# Side-chain changes in an antibody Fv against profilin

The target is profilin from Rhizoctonia solani.

Target sequence: MSYSWPDWANRIKSDAALHHAAIIGKPASPGATGGVWGATEGFTVTPDEEKKIDKAFKEQSLAEGVVLGGTKYMGRTFLQDNLLHGVRTSAPRSEATLVWALKTCYLVTVFDVPTTAQSVIPAVNNLVPYLGG

Starting Fv, numbered sequentially along its heavy (H:) and light (L:) chains, with target residues left unprefixed: VH: QVQLVQSGAEVKKPGSSVKVSCKASGGSSDDYLIHWVRQAPGQGLEWMGEIFPIQGSTDYNQRFKGRVTITADESTSTAYMELSSLRSEDTAVYYCARDFLEKPGGAIDIWGQGTLVTVSS VL: DIVMTQTPLSLSVTPGQPASISCRSSQSLLDSRGNNYLHWYLQKPGQSPQLLIYEASNRFSGVPDRFSGSGSGTDFTLKISRVEAEDVGVYYCMQSFETFETFGQGTKLEIK

Every structure and binding effect described here is a computational prediction, and none was measured experimentally.

## E to Y at light-chain position 98

Changing E to Y at position 98, in CDR-L3, should make binding far weaker. L:E98 only grazes the target's loop residue S90, yet with tyrosine in its place the Fv cannot be positioned reliably on the target. A bulky ring may fit poorly here, or the negative charge may matter, but there are no dependable new contacts to settle the question. The starting design remains the incumbent.

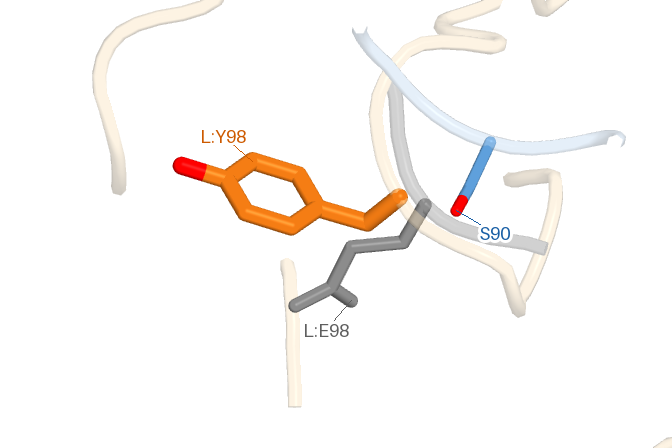
E to Y at L:98 near S90, with the variant laid onto the earlier design's pose, the old side chain in gray, the new one in orange and the target in blue. Here and below, any dashes link polar atoms that lie close in one sampled model; only those that persist from model to model count as bonds in the text.

## Q to S at heavy-chain position 55

Q to S at position 55, in CDR-H2, is worth a look because it is predicted to improve binding greatly. H:Q55 rests against L62 alone. H:S55 keeps that contact, adds one with R76 and forms a hydrogen bond to the backbone of G75. The shorter side chain probably lets the loop settle against this target strand, with its hydroxyl in reach of the main chain. This variant becomes the incumbent.

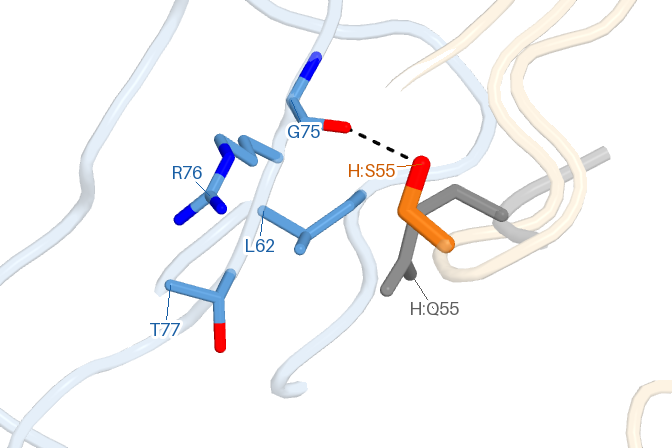
Q to S at H:55, with target residues L62, G75, R76 and T77.

## D to L at heavy-chain position 31

With D to L at position 31, in CDR-H1, predicted affinity goes down. H:D31 forms a salt bridge with R76. Leucine still lies against the arginine but offers nothing to its positive charge, and nonpolar contact appears to be a poor substitute for the ion pair. The aspartate stays.

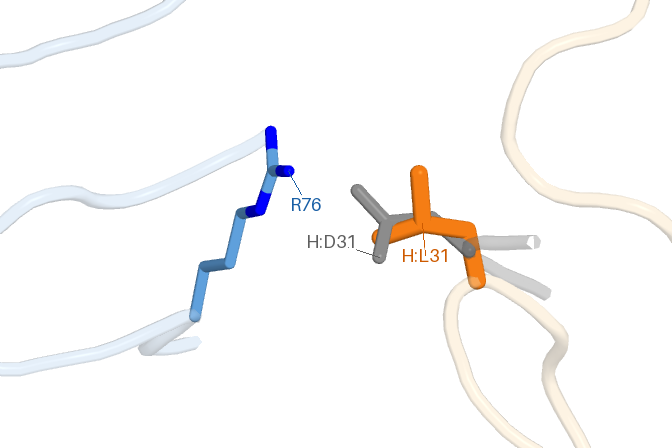
D to L at H:31, beside the target's R76.

## Y to W at light-chain position 37

The variant with Y to W at position 37, in CDR-L1, has decreased predicted affinity. L:Y37 lies against A91 and R93 and hydrogen-bonds to the R93 backbone. Tryptophan spreads across S90, A91, P92 and R93 but gives up that bond. Elsewhere, H:F52 gains contact with M74 and H:L101 with R93, while H:E50 loses its packing against T89. The broader coverage seems not to repay the loss of a well-placed hydroxyl, and the tyrosine is retained.

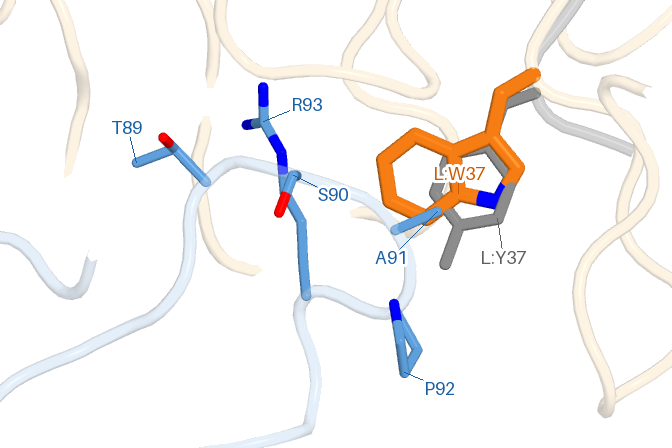
Y to W at L:37, along the target loop from T89 to R93.

## D to K at heavy-chain position 99

Introducing D to K at position 99, in CDR-H3, should make binding weaker. H:D99 forms a salt bridge with R93, whereas lysine puts a second positive charge beside the arginine. New hydrogen bonds link the L:S96 backbone to R93 and L:T99 to the T89 backbone, but H:L33 and H:E50 no longer pack against T89. Turning attraction into repulsion is the likeliest cause of the decline. The incumbent stands.

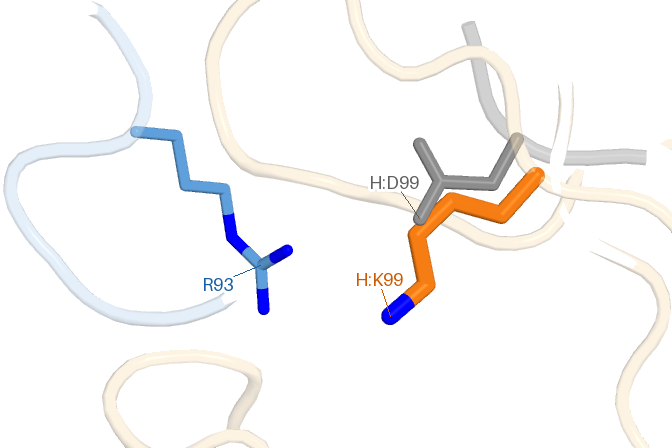
D to K at H:99, beside the target's R93.

## F to M at heavy-chain position 52 and T to S at light-chain position 99

F to M at position 52 in CDR-H2, together with T to S at position 99 in CDR-L3, merits attention because the pair is predicted to improve binding. In the incumbent, H:F52 contacts R76, while the more flexible methionine reaches both R76 and M74. L:T99 hydrogen-bonds to T89, while serine simply sits against it, and the packing of H:E50 on T89 is lost. Methionine may follow the strand's surface better than a rigid ring, but neither change is tested alone, so the credit cannot be divided. Both are carried forward.

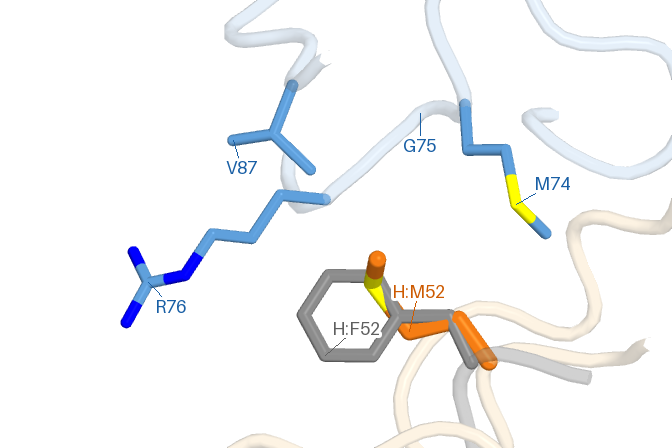
F to M at H:52, with target residues M74, G75, R76 and V87.

## E to Y at light-chain position 101

With E to Y at position 101, in CDR-L3, predicted affinity is essentially flat. L:E101 has no persistent contact with the target, and tyrosine adds a hydrogen bond to R93. That bond may do little more than replace one to water, or its benefit may be offset by removing a negative charge near the arginine. The change is not kept.

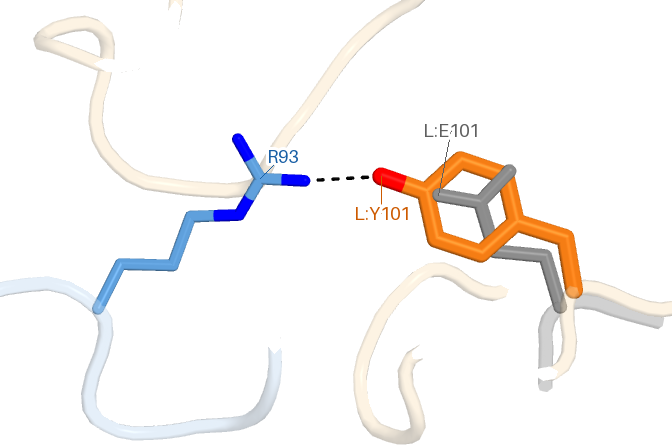
E to Y at L:101, with the target's R93.

## S to Y at heavy-chain position 55

The variant with S to Y at position 55, in CDR-H2, has sharply decreased predicted affinity. H:S55 fits against L62 and R76 and bonds to the G75 backbone, while the tyrosine variant yields no trustworthy bound arrangement. Since serine also does far better than glutamine, the simplest inference is that this site has room for only a small side chain. Serine stays.

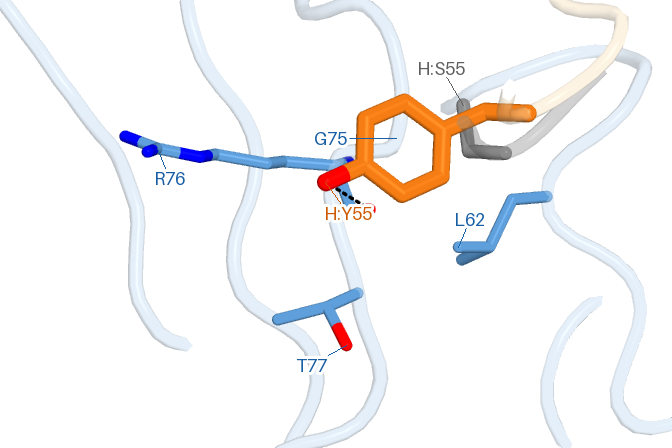
S to Y at H:55, with target residues L62, G75, R76 and T77.

## G to Q at heavy-chain position 105

Changing G to Q at position 105, in CDR-H3, should make little difference to binding. Glycine and glutamine both merely brush R93, which suggests a tolerant position at the rim of the interface. L:R33 gains a hydrogen bond to the V113 backbone without evident benefit. The incumbent keeps its glycine.

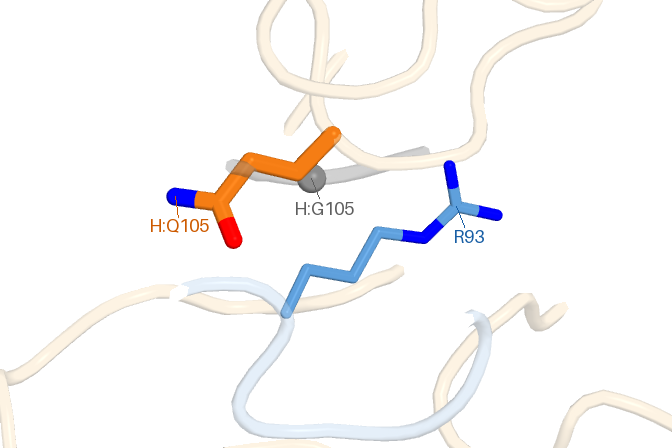
G to Q at H:105, near the target's R93.

## S to M at light-chain position 96 and F to Y at light-chain position 97

S to M at position 96 and F to Y at position 97, both in CDR-L3, are worth a look because together they hardly move predicted binding. L:S96 has glancing contacts with T89 and A91, and methionine has equally faint ones with T89, S90 and R93. At L:97, either aromatic residue lies against A91 and makes the same backbone-to-backbone hydrogen bond with it, an interaction that needs no side-chain hydroxyl. L:D31 also settles against P92. The preserved hold on A91 fits the neutral result, although opposing effects could be cancelling. Neither change is adopted.

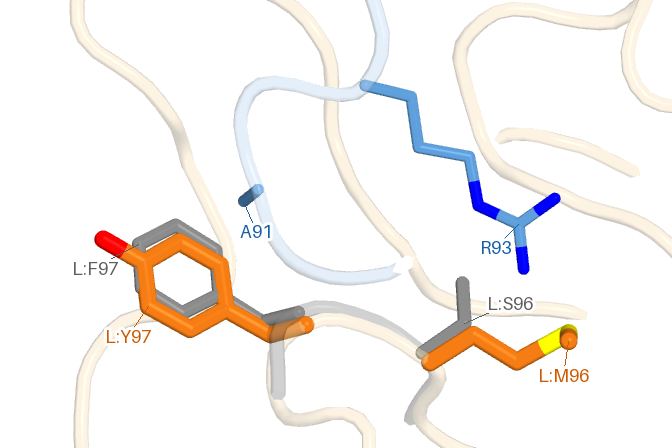
S to M at L:96 and F to Y at L:97, with target residues A91 and R93.

## D to N at light-chain position 31

With D to N at position 31, in CDR-L1, predicted affinity drops steeply. In the incumbent, L:D31 only skims A91 and P92, and asparagine skims P92 alone. These contacts do not explain so large a loss. The two side chains are close in shape, so the charge or hydrogen-bonding pattern of aspartate may matter, perhaps in holding the binder's loop in place. L:D31 is retained.

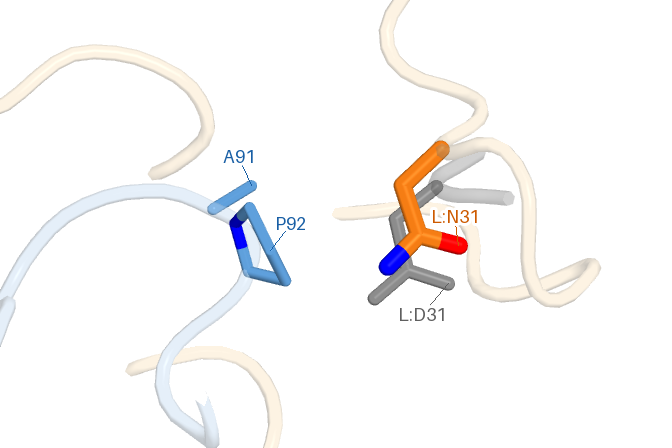
D to N at L:31, near target residues A91 and P92.

## S to G at light-chain position 99

The variant with S to G at position 99, in CDR-L3, roughly maintains its predicted affinity. L:S99 sits against T89, whereas glycine makes only marginal contact with T89 and S90. Meanwhile, L:D31 comes to rest on P92. The serine side chain appears to contribute little, but with no gain from removing it, the incumbent is unchanged.

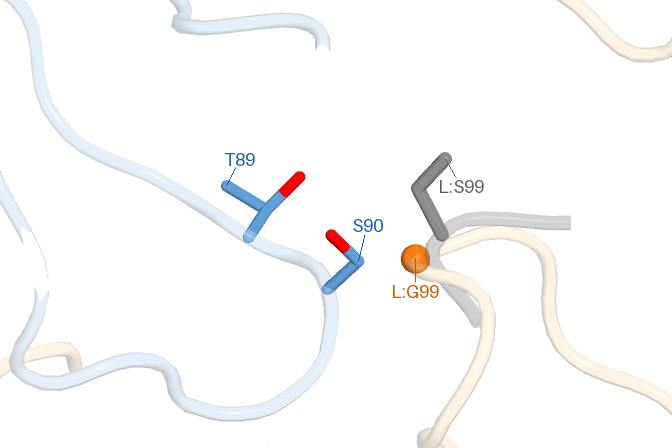
S to G at L:99, near target residues T89 and S90.

## F to D at heavy-chain position 100

Introducing F to D at position 100, in CDR-H3, should make binding tighter. Neither residue touches the target consistently, so direct contacts offer no explanation. A further negative charge next to H:D99 might suit the region around R93, or it might alter the loop's preferred shape. This variant becomes the incumbent.

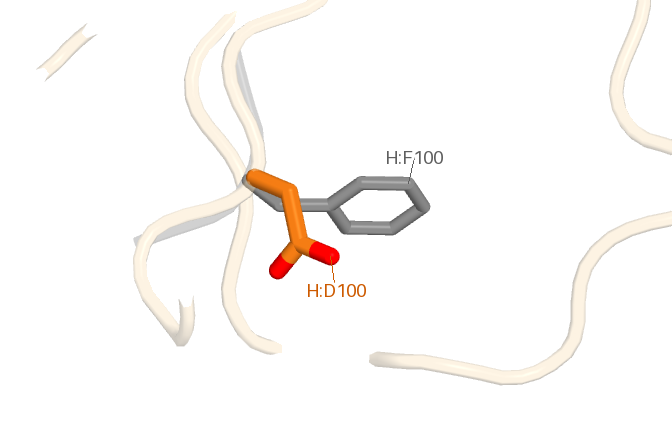
F to D at H:100, with no target residue close enough to be drawn.

## F to P at light-chain position 100

F to P at position 100, in CDR-L3, deserves notice because it is predicted to improve binding. Here too, neither the old nor the new residue has a lasting contact with the target. Proline restricts the backbone and could steady the loop that presents L:F97 to A91, though this is conjecture. The change is carried forward.

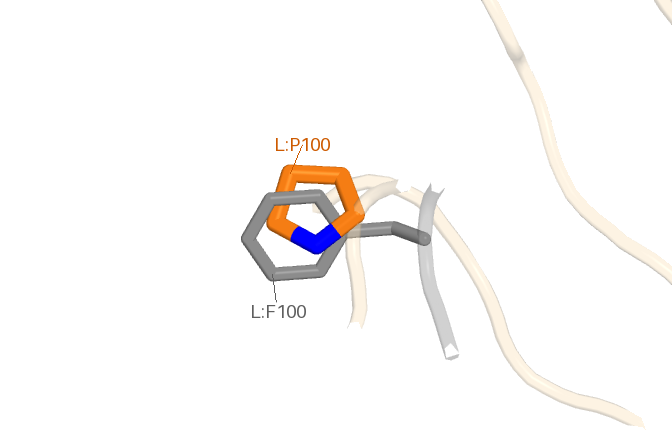
F to P at L:100, with no target residue near enough to appear.

## The resulting design

The best design of the series combines Q to S at H:55, F to M at H:52, F to D at H:100, T to S at L:99 and F to P at L:100. It is predicted to bind far better than the starting Fv, and its interface is modelled with confidence.

Final sequence: VH: QVQLVQSGAEVKKPGSSVKVSCKASGGSSDDYLIHWVRQAPGQGLEWMGEIMPISGSTDYNQRFKGRVTITADESTSTAYMELSSLRSEDTAVYYCARDDLEKPGGAIDIWGQGTLVTVSS VL: DIVMTQTPLSLSVTPGQPASISCRSSQSLLDSRGNNYLHWYLQKPGQSPQLLIYEASNRFSGVPDRFSGSGSGTDFTLKISRVEAEDVGVYYCMQSFESPETFGQGTKLEIK

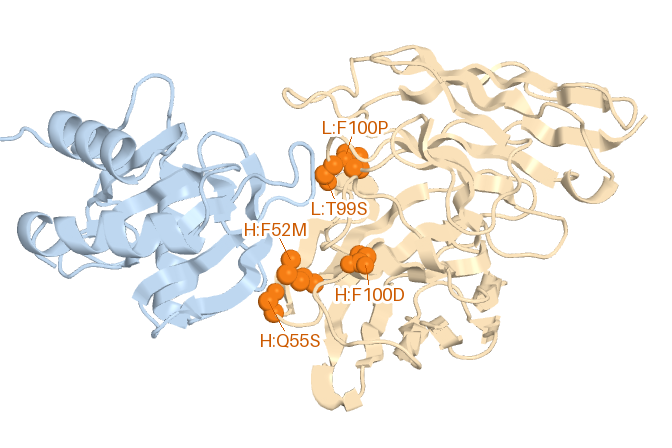
The whole final complex, with profilin in pale blue, the Fv in pale orange and the side chains that differ from the start as orange spheres.

## What this profilin wants from a binder

The predictions favor acidic partners for the target's basic residues: H:D31 for R76 and H:D99 for R93. The final model also pairs H:D59 with K72 and, with the charges reversed, L:R33 with D112, although no variant tests these two pairs.

Along the strand from M74 to R76, they favor a small polar side chain at H:55 that can bond to the target backbone, as the neighboring H:S57 and H:T58 also do. Methionine at H:52 covers M74 and R76, but is supported only in combination with L:S99.

On the loop from T89 to R93, the favored arrangement has H:L33 and H:E50 at T89, an aromatic residue at L:97 against A91, aspartate at L:31 beside P92, and tyrosine at L:37 bonded to the R93 backbone. Away from direct contact, aspartate at H:100 and proline at L:100 are each preferred to phenylalanine.

The predictions weigh most heavily against tyrosine at H:55 or L:98 and asparagine at L:31. They also disfavor leucine or lysine in place of the aspartates facing R76 and R93, respectively, and tryptophan at L:37. An extra contact or hydrogen bond is not in itself enough to raise predicted affinity.